A minibinder against a Pseudopedobacter protein-glutamate methylesterase

The target was a protein-glutamate methylesterase from Pseudopedobacter sp., or possibly one domain of it.

Target sequence: MGKNKINPVVEILIIGGSAGSFKVLLQILTKIKLDINFAVLVVLHRKHNSNTSIVDLFSSKTAIPVYECEDKDNLLPGNIYFVPPDYHLLIEKDRTICLDYSEKENYSRPAIDITFKSASDVYREKTAAVLLSGANKDGADGLKYIFEHYGTTIVQDPNEAEISTMPNEALKIFEPDYVLGSKEIIKLINSF

Starting binder, 63 residues: MSTLRERIEEARRAYRSGEMTKEAALDYALAETVKALGGDMDPEERANQRAAISRFFDREDLQ

This is the structural model for those sequences.
Amino acid sequence: MGKNKINPVVEILIIGGSAGSFKVLLQILTKIKLDINFAVLVVLHRKHNSNTSIVDLFSSKTAIPVYECEDKDNLLPGNIYFVPPDYHLLIEKDRTICLDYSEKENYSRPAIDITFKSASDVYREKTAAVLLSGANKDGADGLKYIFEHYGTTIVQDPNEAEISTMPNEALKIFEPDYVLGSKEIIKLINSF
Amino acid sequence: MSTLRERIEEARRAYRSGEMTKEAALDYALAETVKALGGDMDPEERANQRAAISRFFDREDLQ
């Protein structure tokens, strides 16, 4: 006797990453289908530097519209949003963006944990999150929070990650729904 | 310099106006997509993108 299962509808995908994540992030954002019905939000540890054209770079590589977040923007399905450097991103109940210049969390602005938890509080079980390569534990607690609130949790396979600390810190504290290499992450995202 | 999105939208308009057949417009849009990755897209990935572009071409609710 089989059980009826209803897969949750994903309405936001948040991708968190740090050192060594750029190549995989590029593969994901260029190979997901251009007709997605969810918003994509990217939280990338990056320094505020003279090369500020991350939107131009990714706009040349994907047909999905790419934006750098501004305060009070709406998170609309079918778009990719990058959290700007030097701000934390919080999501309001009406799914608008709040950029916060307050004190650093986990030594970074943006902090992945802050945005993961905020998205979970608004999107609940309709949250999906991916944690990629990085050299610290930021994102691990936030990913566990998403898991505890019935969101979909994905950790890049530590054997694939250029710097496995970030994925491994998540695996130390809970068992995510998926531990996948980049090709299988892309297939999973394209199934949402 | 135009974005990948703009080039795919141009192909869609050419198809919907009758200037290009659907297959020709899809071939162009897919080639532009594959070129954006320097050719790093295997046959399954190409088929997935072609299907997504085909659905995009037929959408009537675009703003």
């Amino acid at each position: 006797m089989g059980k009826n299962k209803i897969n949750p509808v994903v309405e936001i995908l948040i991708i968190g990453g740090s050192a060594g994540s750029f190549k995989v992030l590029l593969q994901i954002l260029t190979k997901i289908k251009l007709d997605i019905n969810f918003a994509v939000l990217v939280v990338l540890h990056r320094k505020h530097n003279s090369n500020t054209s991350i939107v131009d770079l990714f706009s040349s590589k994907t047909a999905i519209p790419v934006y750098e977040c501004e305060d009070k923007d709406n998170l609309l399905p079918g778009n990719i949003y990058f959290v700007p450097p030097d701000y934390h991103l919080l999501i309001e109940k009406d799914r608008t963006i709040c950029l916060d210049y307050s004190e650093k969390e986990n030594y970074s602005r943006p902090a992945i944990d802050i945005t993961f938890k905020s998205a979970s509080d608004v999107y609940r079980e309709k949250t999906a999150a991916v944690l990629l390569s990085g050299a610290n534990k930021d994102g691990a607690d936030g990913l566990k929070y998403i898991f505890e609130h019935y969101g979909t949790t994905i950790v890049q396979d530590p054997n694939e990650a250029e710097i496995s600390t970030m994925p491994n810190e998540a695996l130390k504290i809970f068992e995510p729904d998926y531990v996948l290499g980049s090709k299988e992450i892309i297939k999973l995202i394209n199934s949402f | 310099m135009s974005t990948l999105r703009e080039r795919i939208e141009e192909a869609r308009r050419a198809y919907r106006s009758g200037e290009m057949t659907k297959e020709a417009a899809l071939d162009y849009a897919l080639a532009e997509t594959v070129k954006a990755l320097g050719g790093d897209m295997d046959p399954e990935e190409r088929a997935n993108q072609r299907a997504a572009i085909s659905r995009f071409f037929d959408r009537e609710d675009l703003q």

The site was a lysine-rich surface made of helical residues (Thr30, Lys31, Ser59 to Lys61, Lys183, Lys187 and Asn190) and loop residues (Ile32 to Asp35, Thr62, Ala63 and Pro65). All structures and effects on binding described here were computed, and none was measured at the bench. Each candidate was compared with the baseline, the best design up to that point.

As a result of L37S, in the binder's second helix, a large amount of predicted affinity was gained. Leu37 had rested against target Thr30 and Lys31, whereas serine only grazed Thr30, and binder Asp40 lost its hydrogen bond to target Gln27. An improvement with less contact suggested that leucine had crowded this spot. The candidate became the baseline.

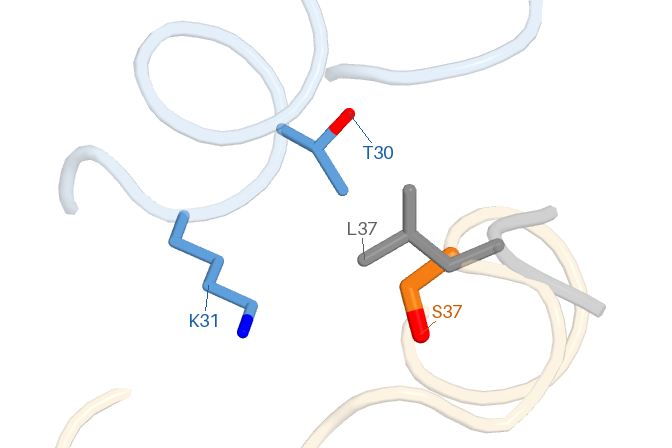
L37S beside target Thr30 and Lys31, with the old side chain in gray, the new one in orange and target residues in blue. Each close-up shows one of several predicted models, with close polar atoms joined by dashes; the description keeps to bonds found in a majority of the models.

When S37K was introduced into the baseline, predicted binding was greatly weakened. Serine's light contact with target Thr30 gave way to a complex that could not be modelled reliably. Lysine probably restored the bulk and added an unwelcome positive charge near target Lys31 and Lys61. Ser37 was kept.

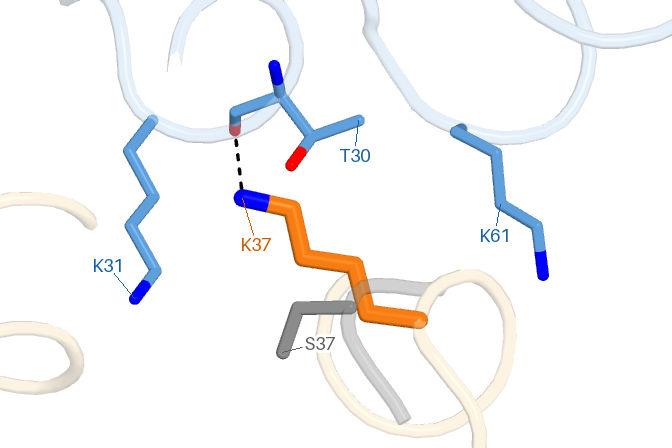
S37K with target Thr30, Lys31 and Lys61.

With A52K, in the third helix, the binder was expected to bind much less avidly. Ala52 had sat against target Lys33, and the lysine version had no dependable placement. A long cationic side chain plausibly lacked room there and repelled Lys33, so alanine stayed.

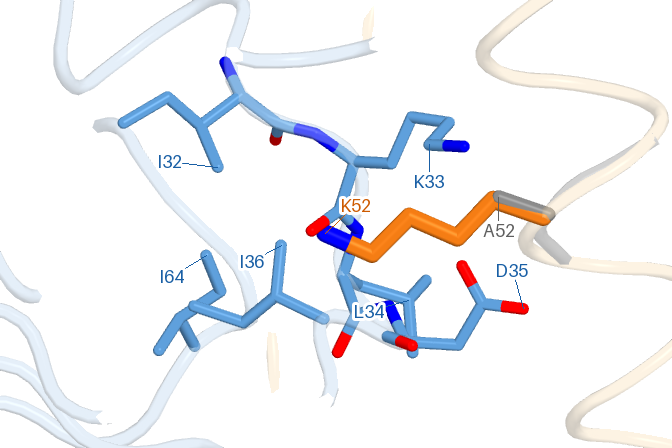
A52K laid onto the earlier design's pose, with target Ile32 to Ile36 and Ile64.

As a result of Q49H, also in the third helix, predicted affinity rose. Gln49 had hydrogen-bonded to the backbone of target Lys31. Histidine kept that bond and also packed against Lys31 and Lys33. The added packing may have outweighed two losses, the backbone hydrogen bond from binder Ala36 to target Lys61 and the salt bridge from binder Glu44 to target Lys187. His49 was carried forward.

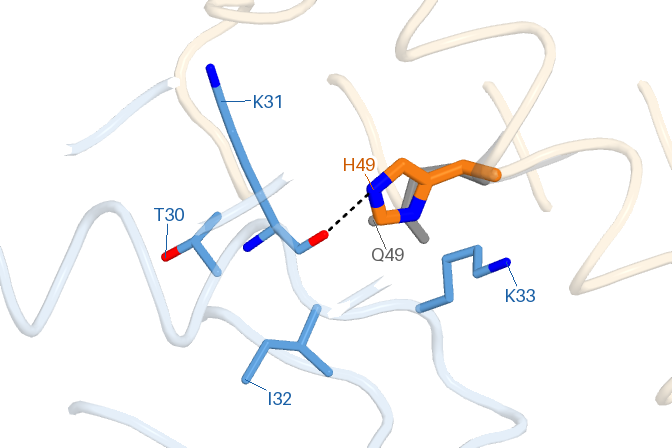
Q49H with target Thr30, Lys31, Ile32 and Lys33.

When D42A was made in the loop before the third helix, modelled binding weakened sharply. Asp42 had formed a salt bridge with target Lys183, while alanine made no lasting contact. The neighbours suffered too, as binder Asp40 lost a salt bridge to target Lys31 and binder Met41 stopped packing against it. Asp42 seemed to help position the loop, and it was retained.

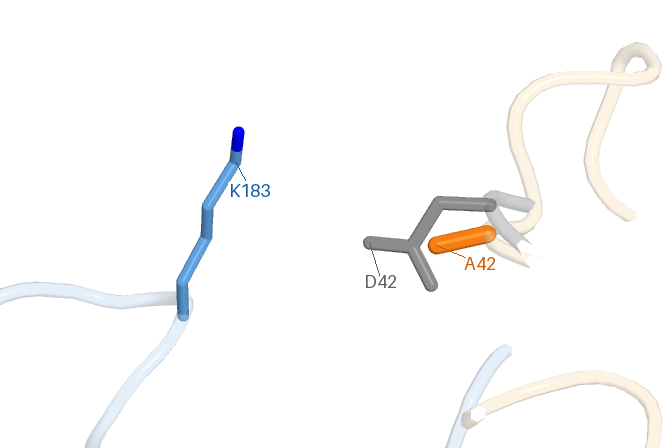
D42A with target Lys183.

With R5E, in the first helix, the binder was predicted to bind far less avidly. Arg5 had hydrogen-bonded to the backbone of target Ala63 and lain against Ala63 and Pro65. The glutamate candidate could not be placed with confidence, perhaps because a shorter, acidic side chain cannot donate a hydrogen bond to a backbone carbonyl. The change was dropped.

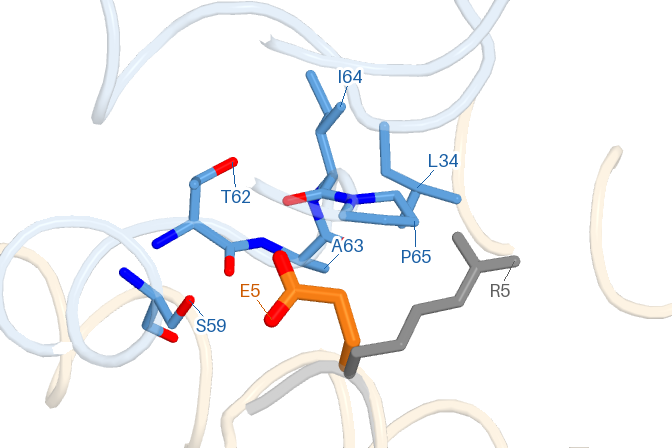
R5E laid onto the earlier design's pose, with target Leu34, Ser59 and Thr62 to Pro65.

As a result of D42E, predicted affinity fell. Glutamate preserved the charge but not the salt bridge to target Lys183, and binder Asp40 and Met41 again lost their salt bridge and packing with target Lys31. Side-chain length apparently mattered as well as charge, and the baseline stood.

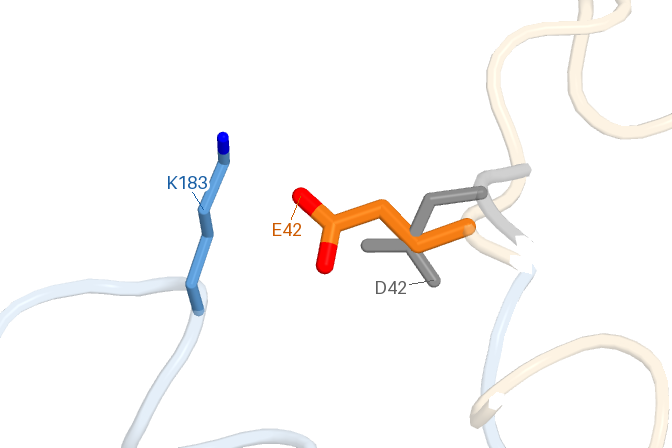
D42E with target Lys183.

When R5A was introduced, computed binding became much weaker. Alanine could reproduce neither the hydrogen bond to target Ala63 nor arginine's reach across Pro65, and no reliable arrangement emerged. Because this change added no negative charge, losing arginine itself seemed enough to do the damage. Arg5 remained.

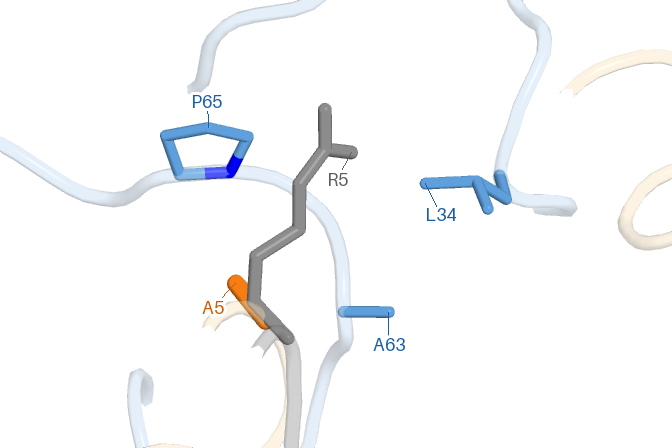
R5A with target Leu34, Ala63 and Pro65.

With D42S, the binder was expected to bind less avidly. The salt bridge to target Lys183 disappeared, although the neighbouring contacts survived. Serine, like aspartate, is good at capping the start of a helix, which might explain why it preserved the loop's contacts where alanine and glutamate had not. Aspartate was still preferred.

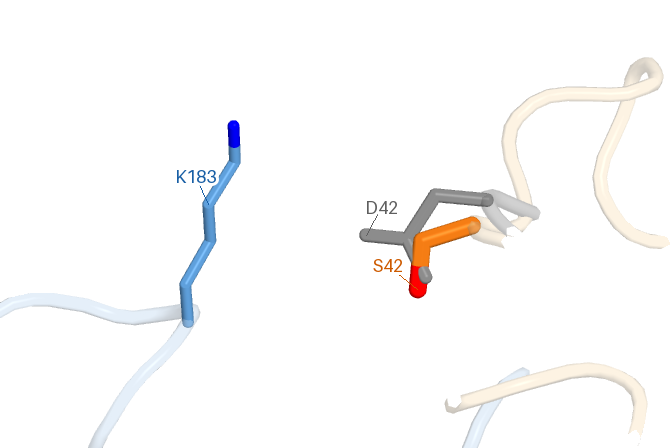
D42S with target Lys183.

As a result of E44K, early in the third helix, much predicted affinity was lost. Glu44 had only brushed target Lys187 in this baseline, yet the lysine candidate's position on the target was uncertain. Repulsion from Lys187 was a likely cause, so even a light contact could be sensitive to charge. Glu44 was kept.

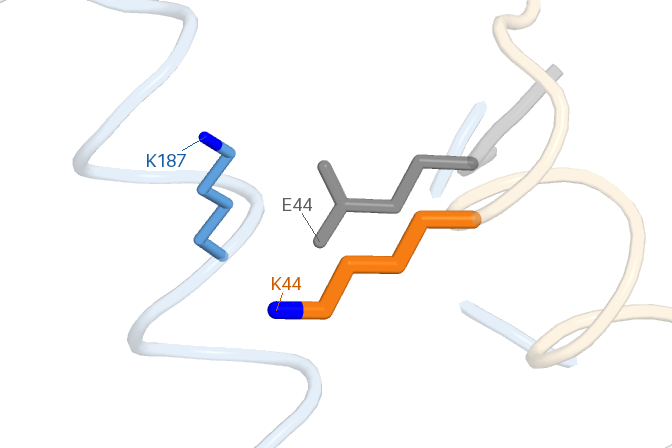
E44K with target Lys187.

When N48V was introduced in the third helix, predicted binding improved. Asn48 had scarcely reached target Lys33, while valine packed against both Lys33 and Asn190, and binder Glu44 regained its salt bridge with target Lys187. The hydrocarbon stem of a lysine offers a nonpolar surface, which probably suited the compact valine. This candidate became the baseline.

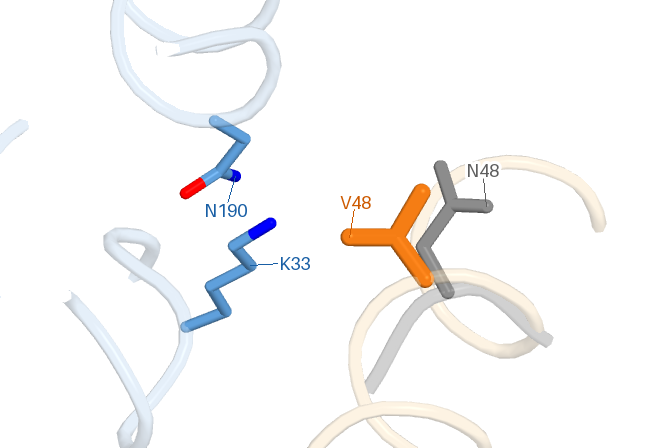
N48V with target Lys33 and Asn190.

With H49Q, a return to the original residue, the binder was expected to bind about as before. Glutamine kept the hydrogen bond to the backbone of target Lys31 but gave up histidine's packing on that residue. With Val48 now against target Lys33, histidine's earlier advantage may have become redundant. His49 stayed in the baseline.

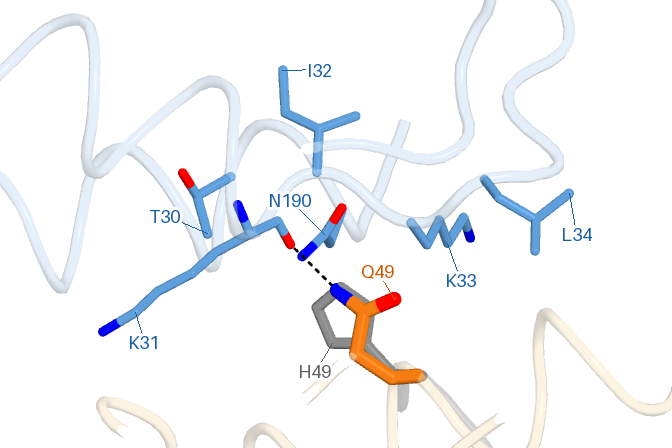
H49Q with target Thr30 to Leu34 and Asn190.

As a result of R5M, predicted affinity dropped steeply. Methionine still packed against target Ala63, but the backbone hydrogen bond and the Pro65 contact were gone. Together with the glutamate and alanine results, this suggested that a long side chain was insufficient without arginine's hydrogen-bonding tip. The change was discarded.

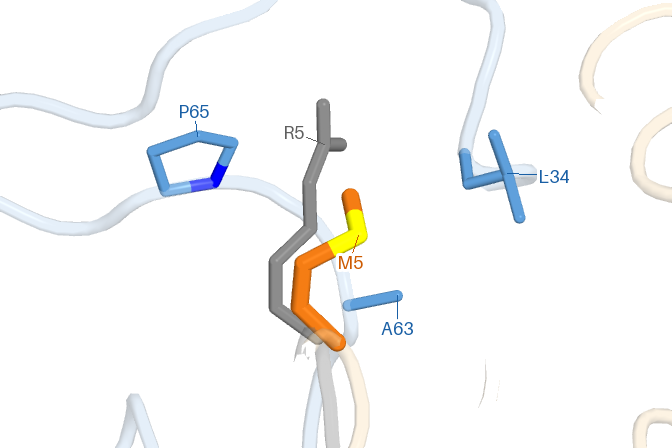
R5M with target Leu34, Ala63 and Pro65.

When I8V was made in the first helix, modelled binding was left essentially unchanged. Ile8 had been in marginal contact with target Ala63, and valine packed against it. The position seemed to tolerate either branched nonpolar residue, and isoleucine was retained.

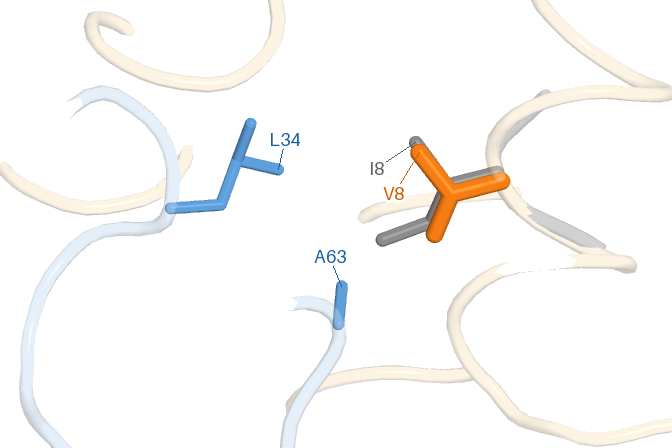
I8V with target Leu34 and Ala63.

With E45D, in the third helix, the binder was predicted to bind less avidly. Glu45 had both lain along target Lys31 and formed a salt bridge with it, whereas aspartate merely grazed Lys187. Binder Met41 also lost its packing on Lys31, and a new contact between binder Ala52 and target Asp35 did not compensate. Aspartate was probably too short, and Glu45 remained.

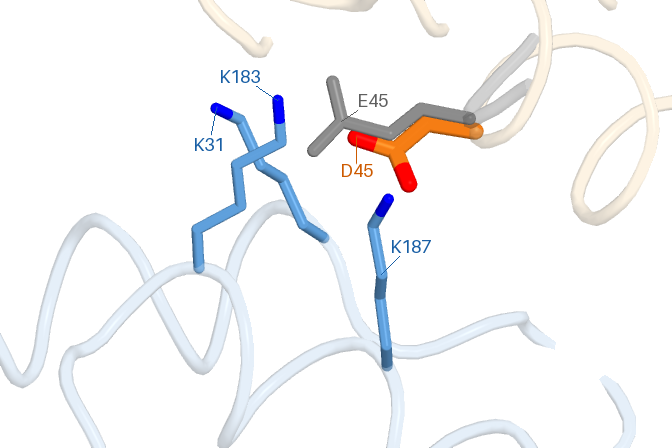
E45D with target Lys31, Lys183 and Lys187.

As a result of R59N, in the binder's C-terminal tail, predicted affinity was neither gained nor lost to any clear degree. Neither residue made persistent contact with the target, which was consistent with that outcome. The change was not adopted.

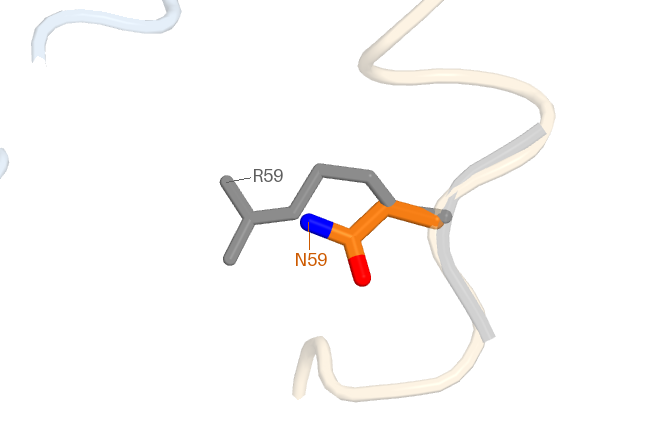
R59N, with no target residue close enough to be drawn.

The best design overall carried L37S+N48V+Q49H. It was predicted to bind far better than the starting binder, and its interface was modelled with confidence.

Final sequence: MSTLRERIEEARRAYRSGEMTKEAALDYALAETVKASGGDMDPEERAVHRAAISRFFDREDLQ

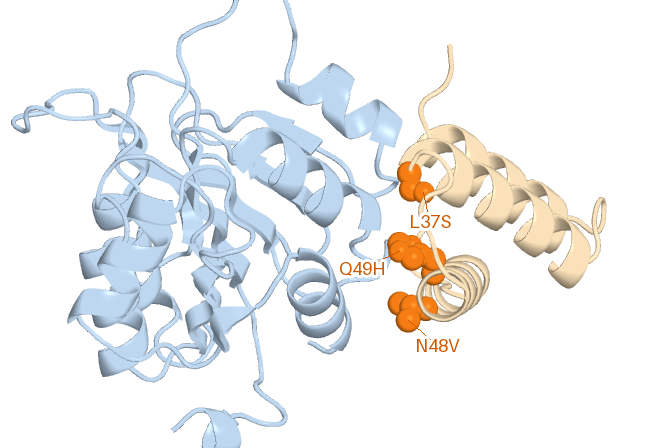
The whole final complex, with the target in pale blue, the binder in pale orange and the side chains that differ from the start as orange spheres.

The predictions favored a binder that met the target's lysines with acidic groups and compact nonpolar surfaces. Target Lys31 was the hub, engaged by binder Asp40, Met41, Glu45 and His49. Position 45 did better with glutamate's reach than with aspartate, while position 49 accepted histidine or glutamine once Val48 was present, both bonding to the target backbone. Binder Glu44 paired with target Lys187, and Val48 and Ala52 covered target Lys33. Aspartate was the best residue tried at 42, although its salt bridge to target Lys183 was not among the final contacts, so its value may have lain partly in shaping the loop.

At the other side of the site, the models favored arginine at binder position 5, bonded to the backbone of target Ala63 and lying against Pro65. Binder Leu4 against target Thr62 and Ala63, Ile53 and Phe56 against Leu34, and Arg55 paired with Asp35 also contributed contacts, but were never varied. Position 37 did best with a small serine, and positions 8 and 59 tolerated the changes tried. The predictions argued against bulk at 37, lysine at 37, 44 or 52, and replacing Arg5, Asp42 or Glu45, even with a similar side chain.